Scientist: The target is a head completion/stabilization protein from an uncultured Desulfobacter species: MSFTGFSDQIDSQTVVGNTSFYPEINLSAFQASYRLPGEYREDMLIDRLKLAITWANGELADWQAEKAAEGIMNIGDILPDDLPAWGNPLVLLYLRAVSCKAKAFLLADYATMLRKSDAQSDAMEADETAGRWHRMASDAINQIQGKTNIHAEAL

The starting design is a 64-residue minibinder: MSSYFSDEIFDEVFDAVDAVVNGEISNEEYAEIIRSVVKRAPDDPMLRQFFGPEALEQEREERQ

Co-folded model of the target and the binder:
């Protein structure tokens, strides 16, 4: 059994950087907000958050270009008139997309560890759960772009 | 052991986000929900991380 407890102490100031258009991800906020099935090394958490940011920014690349052409240089500046800036739903949706995607990646990593320890039914459950988190991430990306995301029936 | 003591707060915030983007509630109703959440848990570590300490500090000062 692999144990990585030596780096489970995460600095509250650690951030995963982003472009100027999108918010940075606070590592301790991610860990506190998105329940993980075990302890992960800090470098693993950072790596999976970077993969999630790369994915999210790639999905939004055309949308971001449209906003930049309008002179919008930060997602937080896209604020409906009667909403407070700190409760901006687009910022919250972006953080949800990145966090859900990172969690999906981390659950897949956890499933691999479970197979190595011969806990195969738990590994299958972790993979199935990862699929749901991938879908939640994609849904948040669609909501940012203004696509309909309400109660679509399964095919 | 994970720190899931804020799951209900997170669910409430993102249920409100889903509702406002789907047009189920107005922008004004969304803002009231978010303000209510912040007032009920001004020291919640997840709210501090997502909304920033300056926004939470303003709420605390206004309560005085």
């Amino acid at each position: 059994m692999s144990f990585t407890g030596f780096s489970d102490q995460i600095d509250s100031q650690t951030v995963v950087g982003n472009t100027s258009f999108y918010p940075e991800i606070n590592l301790s906020a991610f860990q506190a907000s998105y329940r993980l099935p075990g302890e992960y090394r800090e470098d693993m958490l950072i790596d999976r958050l970077k993969l999630a940011i790369t994915w999210a920014n790639g999905e939004l690349a055309d949308w971001q270009a449209e906003k930049a052409a309008e002179g919008i240089m930060n997602i937080g500046d896209i604020l409906p008139d009667d909403l407070p800036a700190w409760g901006n739903p687009l910022v919250l949706l972006y953080l949800r997309a990145v966090s859900c995607k990172a969690k999906a990646f981390l659950l897949a990593d956890y499933a691999t560890m479970l197979r190595k320890s011969d806990a195969q039914s738990d590994a299958m459950e972790a993979d199935e759960t990862a699929g749901r988190w991938h879908r939640m991430a994609s849904d948040a990306i669609n909501q940012i772009q203004g696509k309909t995301n309400i109660h679509a029936e399964a095919l | 052991m994970s720190s899931y003591f804020s799951d209900e707060i997170f669910d409430e915030v993102f249920d409100a986000v889903d509702a406002v983007v789907n047009g189920e509630i107005s922008n004004e109703e969304y803002a009231e929900i978010i303000r209510s959440v912040v007032k009920r848990a001004p020291d919640d570590p997840m709210l501090r991380q997502f909304f920033g300490p300056e926004a939470l500090e303003q709420e605390r000062e206004e309560r005085q």

Where do they meet?

Colleague: Binder helix 1 lies against target P89, L92, L93 and R96. Helices 2 and 4 meet the target loop carrying L83 and W86, while helix 3 reaches target A29, S33 and L95. Every structure and outcome here is computed, with no experiment behind it.

Scientist: Take D18S+V21L+A31L+Q49L. In helix 1, D18 grazes target Q143 and V21 rests on it. A31 in helix 2 brushes target L83, and Q49 in helix 3 meets target A29. How does predicted affinity change?

Colleague: It rises, making this the baseline. The pose shifts: S18 hydrogen-bonds to target Q143, L21 meets target P89, L31 covers target L83, P84 and W86, and L49 adds target F30. More nonpolar burial probably helps, though no mutation is isolated.

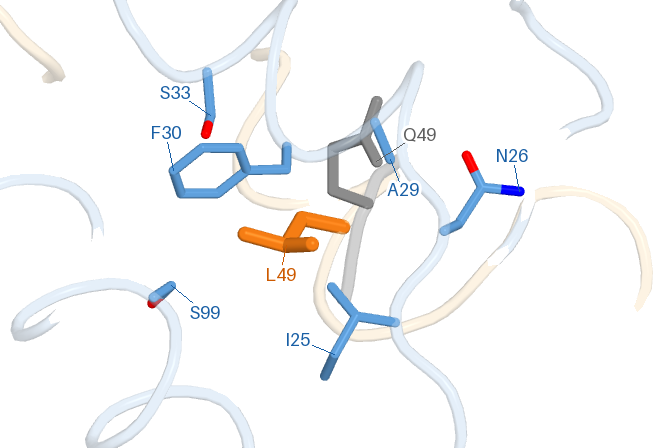
Q49L near target A29 and F30, with the old side chain gray, the new one orange and target residues blue. Only one of the repeated predictions is pictured each time, with dashes for its possible hydrogen bonds; the text counts only contacts that most of the models share.

Scientist: S3V changes a loop residue that skims target R35. Is the target held more firmly?

Colleague: No, about as firmly in the prediction, so S3 stays. Valine also only skims that arginine, suggesting a peripheral position.

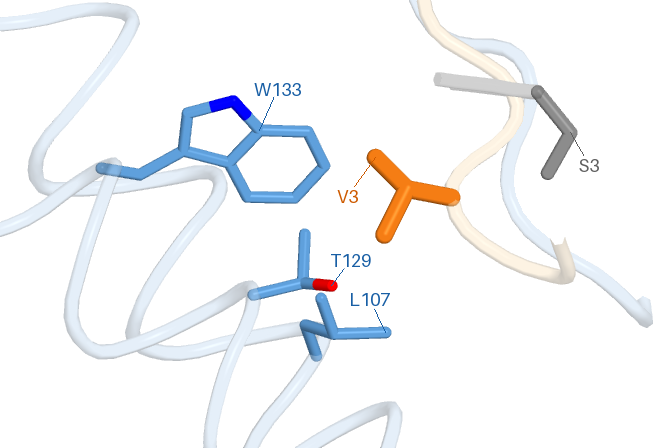
S3V with target L107, T129 and W133.

Scientist: F10, in helix 1, touches target R96, C100 and M136. True or false: F10M weakens predicted binding.

Colleague: False; it is about the same, and F10 stays. Methionine finds target W133 instead, so the ring seems dispensable.

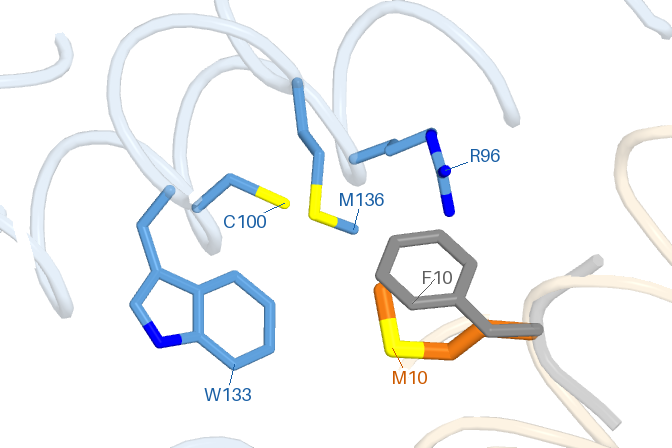
F10M among target R96, C100, W133 and M136.

Scientist: Consider Y4S+S18G+L21F+A55I. Loop residue Y4 touches target L107 and T129, S18 bonds to target Q143, L21 meets target P89, and A55 in helix 4 meets target W86. What happens to predicted affinity?

Colleague: It falls. In a shifted pose, F21 spreads onto target L90, L93, Q143 and I144, and I55 keeps target W86. But S4 loses its contacts and G18 the hydrogen bond, which may outweigh those gains.

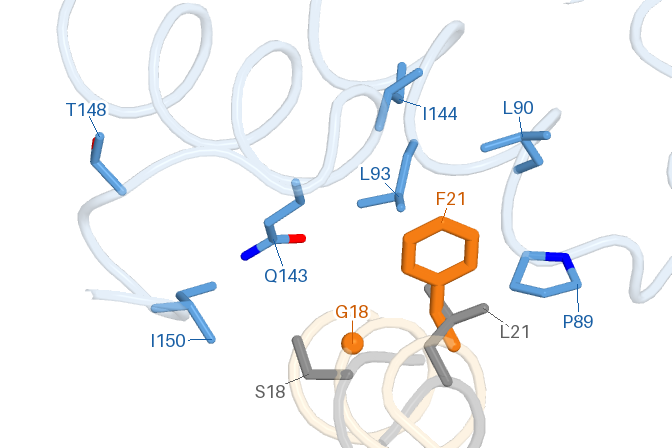
L21F and S18G near target P89, L93 and Q143.

Scientist: And S2R+F14Y+S18D+A55L? Loop residue S2 has no steady partner, F14 in helix 1 lies on target L92, L93 and R96, and S18 and A55 are as before. Is binding firmer?

Colleague: No, it is predicted to be less firm. Y14 adds a hydrogen bond to the target L92 backbone, D18 still bonds to target Q143, L55 keeps target W86, and R2 brushes target E125. However, the pose shifts and binder I34 leaves W86, possibly explaining the loss.

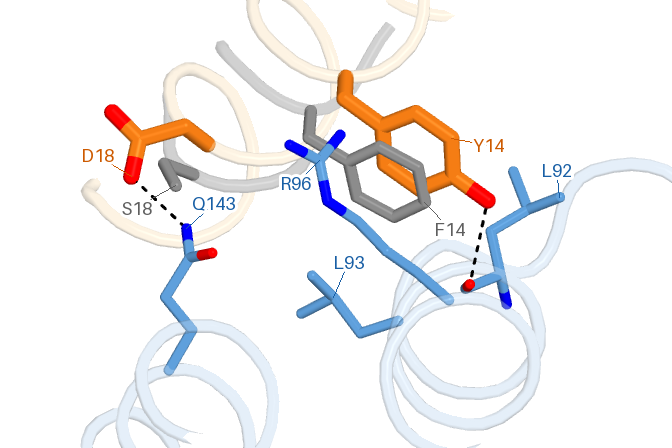
F14Y and S18D beside target L92, L93, R96 and Q143.

Scientist: F14I alone replaces that ring on target L92, L93 and R96. True or false: modelled binding suffers.

Colleague: True, greatly. Isoleucine makes no steady contact. It is hydrophobic too, but probably too short and branched to cover the patch.

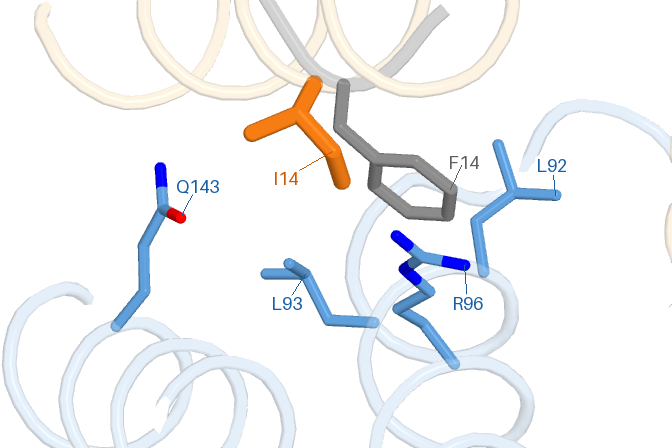
F14I facing target L92, L93 and R96.

Scientist: Try L49I+F50I+F51A+A55I. In helix 3, L49 touches target A29 and F30, F50 target L92, L95 and R96, and F51 target W86 and L92. A55 also meets W86. Describe the predicted effect.

Colleague: Affinity falls, and the pose shifts. I49 trades target F30 for N26, I50 loses target R96, and A51 only grazes target W86, which I55 still touches. Removing the F51 ring plausibly leaves a gap, but the blame may be shared.

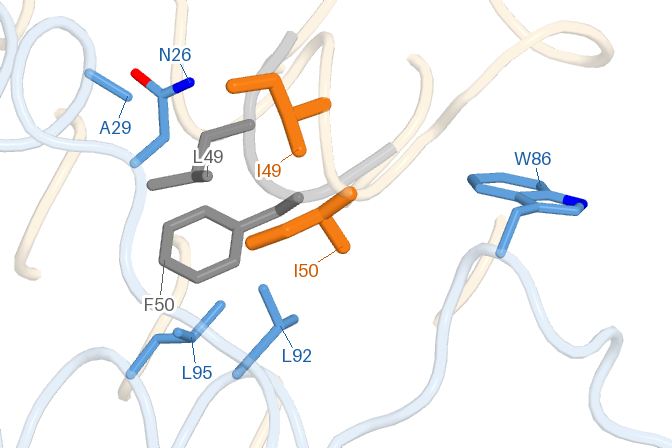
L49I and F50I near target N26, A29, L92 and L95.

Scientist: What about F14E+L21I+P45V+R48A? F14 and L21 cover the target's P89 to R96 stretch. In helix 3, P45 touches target A32 and S33, while R48 bonds to target S28 and touches A29. Is the hold tighter?

Colleague: No, the predicted hold is far weaker, with no reliable pose. A carboxylate facing the target's leucines is one likely cause.

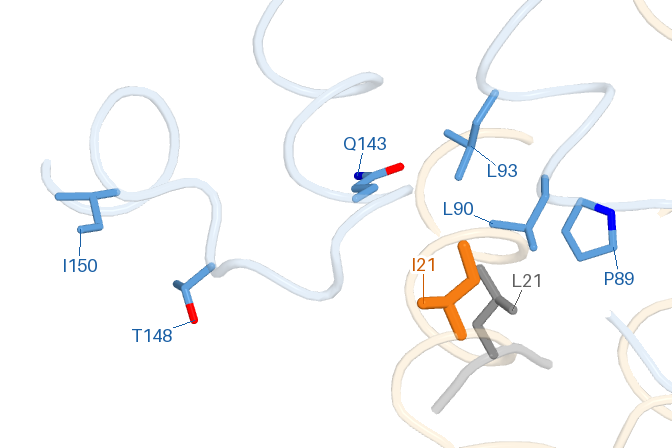
L21I near target P89, L90 and L93.

Scientist: I34, in helix 2, rests against target W86. True or false: I34L lowers predicted affinity.

Colleague: False; it rises, and this becomes the baseline. Leucine keeps that contact, binder R35 regains W86, binder Y30 regains target P89, and binder P45 forms a backbone hydrogen bond to target S33. Leucine's shape may let its neighbors settle better.

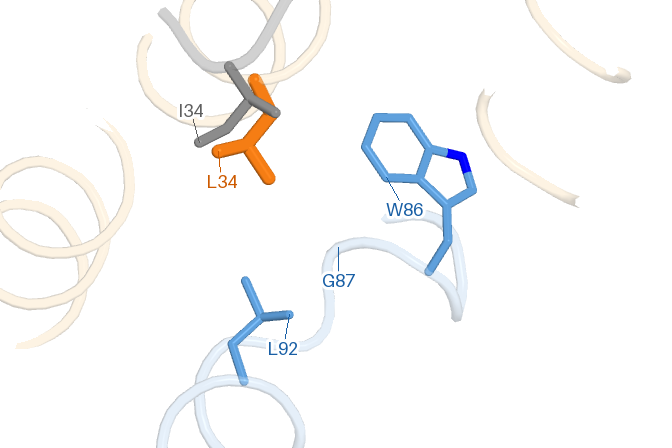
I34L beside target W86, G87 and L92.

Scientist: Now F14Y+Y30K+R48I+E54T. Y30 in helix 2 touches target L83, G87 and P89 and bonds to the G87 backbone. E54 in helix 4 grazes target W86, while F14 and R48 sit as before. How does predicted affinity respond?

Colleague: It drops sharply, and no trustworthy pose emerges. Losing the Y30 ring and hydroxyl could be responsible, though the mutations come together.

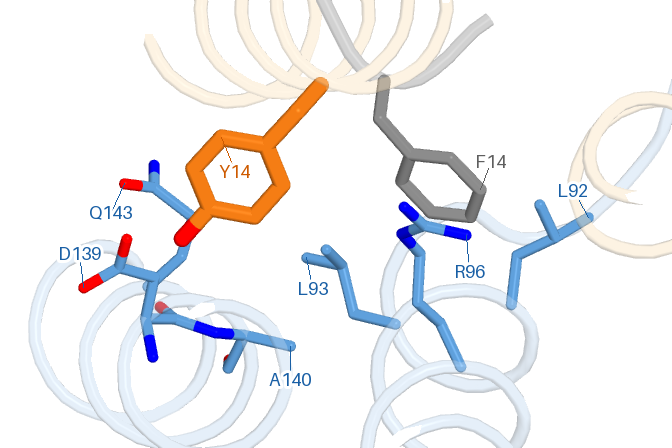
F14Y with target L92, L93, R96 and Q143.

Scientist: Take Y4E+F5Y+P45E+R48W. Y4 now brushes target Y34, K103 and W133, and its loop neighbor F5 touches target R132 and M136. P45 and R48 hold target A32 and S33, and S28 and A29, respectively. Does the target bind more firmly?

Colleague: No, less firmly by prediction. W48 lies across target N26, S28 and A29, but hydrogen bonds to target S28 and S33 vanish, E45 keeps only target A32, E4 lacks a partner and Y5 merely brushes target R35. These losses probably add up.

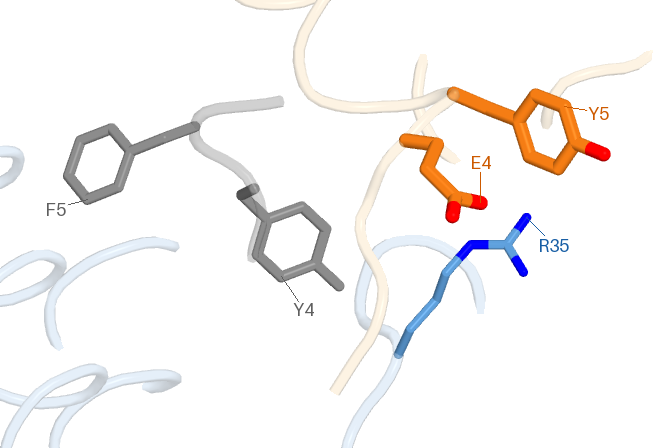
Y4E and F5Y with target R35.

Scientist: Consider M46Y+F50L+A55G+E59A. The backbone of M46 in helix 3 bonds to target S33, F50 covers target L92, L95 and R96, A55 meets target W86, and E59 in helix 4 has no steady partner. True or false: computed binding weakens.

Colleague: False; it strengthens, giving a new baseline. Y46 rests on target S33 and A59 on target W86, while L50 keeps only target L92 and G55 just grazes W86. Smaller helix 4 residues may suit that tryptophan, but with several contacts lost, the gain has no clear explanation.

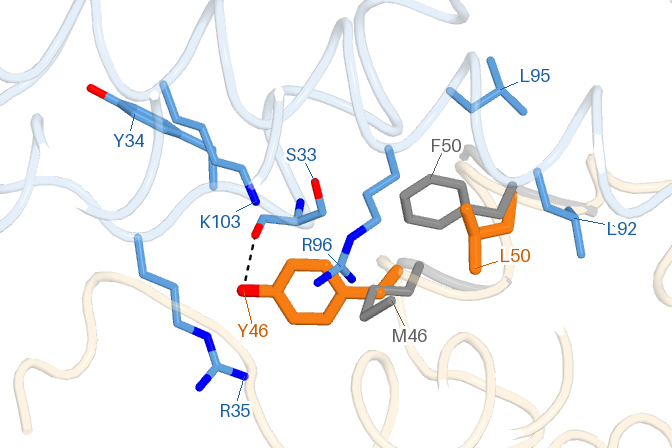
F50L and M46Y near target S33, L92, L95 and R96.

Scientist: Next is F10Y+V20Q+L34A+A59D. In helix 1, F10 now skims target R96 and K103, and V20 skims target P89. L34 and A59 both touch target W86. What becomes of predicted affinity?

Colleague: It falls steeply, although Y10 bonds to target R96. Q20 makes only glancing contacts. A34 still touches target W86, but D59 and binder R35 leave it, so thinner cover on that ring is a plausible cause.

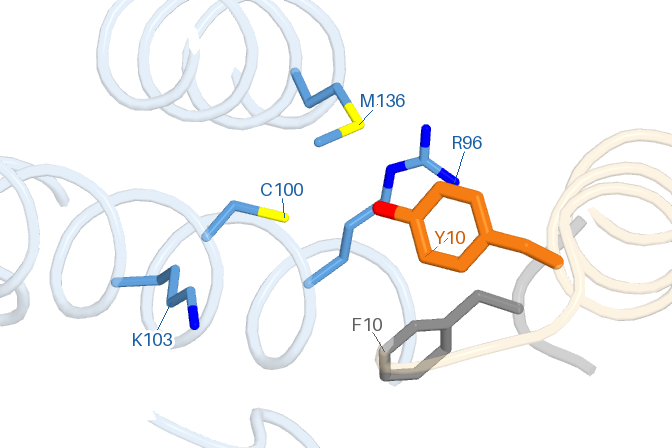
F10Y among target R96, C100, K103 and M136.

Scientist: And F14W+N27E+R35Q+P45E? F14 and P45 pack as before. In helix 2, N27 touches target D82 and L83, and binder R35 touches target W86. Is the grip firmer?

Colleague: No, the modelled grip is much weaker. W14 keeps the same partners, and E45 forms a salt bridge with target R35. But E27 brings negative charge near target D82, and Q35 nearly loses target W86; either could hurt.

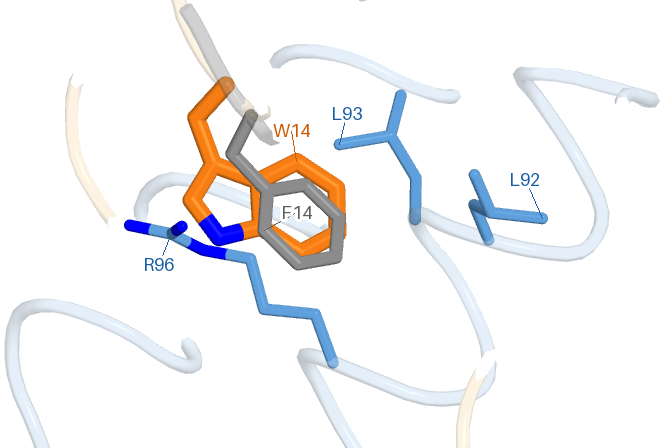
F14W against target L92, L93 and R96.

Scientist: Y30 lies on target L83 and G87, bonding to the latter's backbone. True or false: Y30D reduces predicted affinity.

Colleague: True, drastically, leaving no dependable pose. Aspartate probably can neither reach that backbone nor replace the ring's packing.

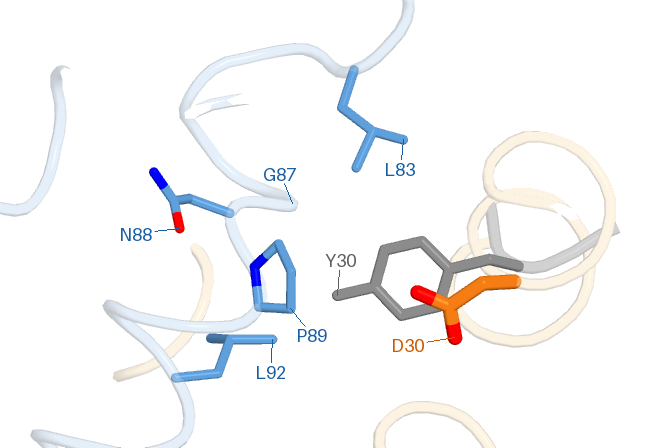
Y30D overlaid on the earlier pose, near target L83, G87 and P89.

Scientist: Try Y4H+F10K+Y30Q+G55A. Y4 now touches target L36, P37, L107 and T129, and Y30 holds target L83 and G87. F10 skims target R96 and K103, and G55 skims target W86. Describe the predicted change.

Colleague: Affinity plunges, again without a credible pose. Losing Y30 is the likeliest reason, although K10 might also repel the target's positive residues.

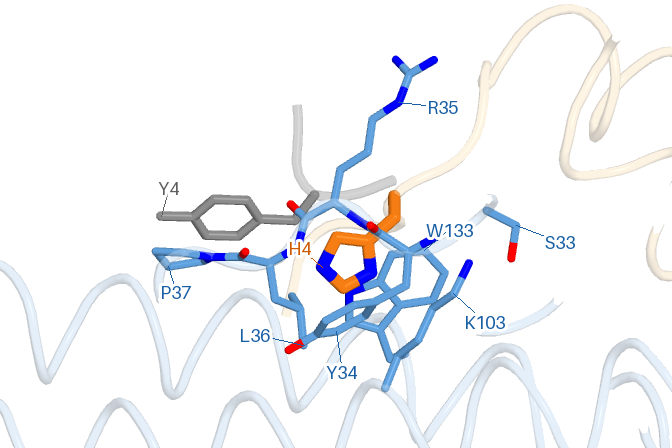
Y4H overlaid on the earlier pose, near target L36, P37 and W133.

Scientist: L49 sits on target A29 and F30. Does L49R bind more firmly?

Colleague: No, far less firmly in the prediction. Arginine keeps target A29 but swaps F30 for N26, and binder Y4 loses contacts. A long, charged side chain seems ill suited to this nonpolar spot.

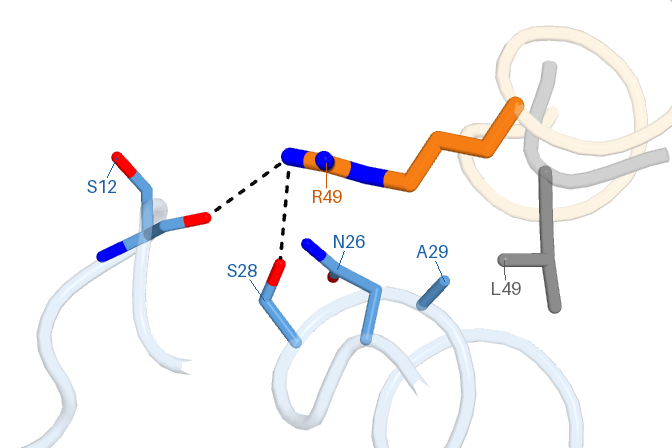
L49R beside target N26, S28 and A29.

Scientist: Take F5M+F10Q+L31M+A59V. F5 touches target W133, F10 skims target R96 and K103, L31 covers target L83, P84 and W86, and A59 meets W86. True or false: predicted binding declines.

Colleague: False; it holds about steady, and the baseline stays. M31 adds target G87, V59 keeps target W86, and Q10 skims target R96. M5 and binder Y4 lose contacts, suggesting that the N-terminal loop contributes little, unless the gains compensate.

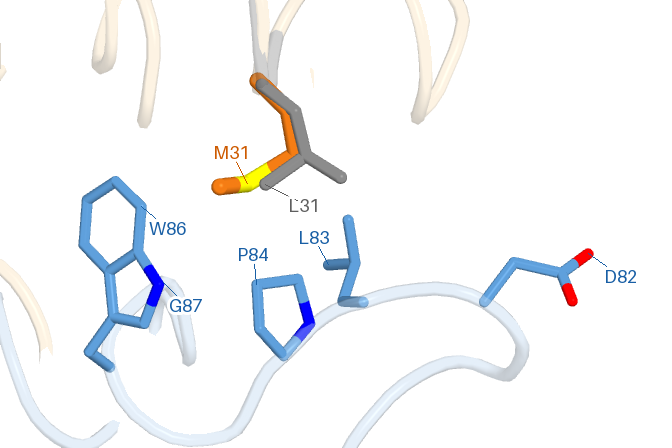
L31M against target L83, P84, W86 and G87.

Scientist: Which design is best overall?

Colleague: The one carrying D18S+V21L+A31L+I34L+M46Y+Q49L+F50L+A55G+E59A, predicted to bind far better than the start, with a confident interface: MSSYFSDEIFDEVFDAVSAVLNGEISNEEYLEILRSVVKRAPDDPYLRLLFGPEGLEQAREERQ

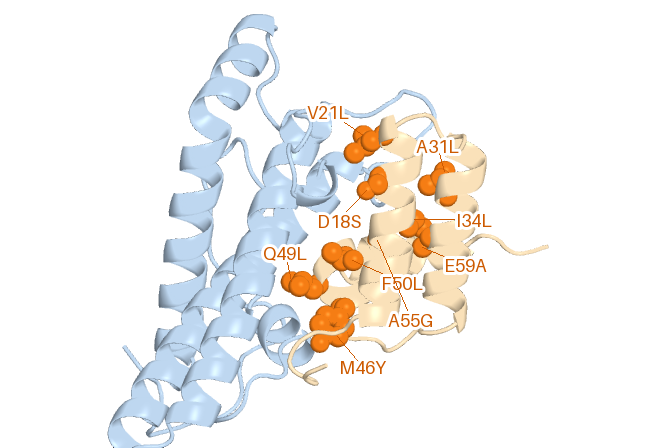
The final complex, target pale blue and binder pale orange, with side chains that differ from the start as orange spheres.

Scientist: So what does this target want from a binder?

Colleague: The predictions favor phenylalanine at binder position 14 over target L92, L93 and R96, tyrosine at 30 to cover target L83 and bond to the G87 backbone, leucine at 34 against target W86, and leucine at 49 on target A29 and F30. Single mutations support each choice. Combined mutations suggest, less certainly, nonpolar side chains at 31, 51 and 59 around W86, while positions 3 and 10 look tolerant.

They disfavor a short, branched residue at 14, replacing Y30 with a polar or charged residue that lacks its ring, arginine at 49, and possibly acids at 27 or 59. Extra hydrogen bonds or salt bridges do not ensure better predicted binding; close packing on the target's nonpolar patches appears to matter more.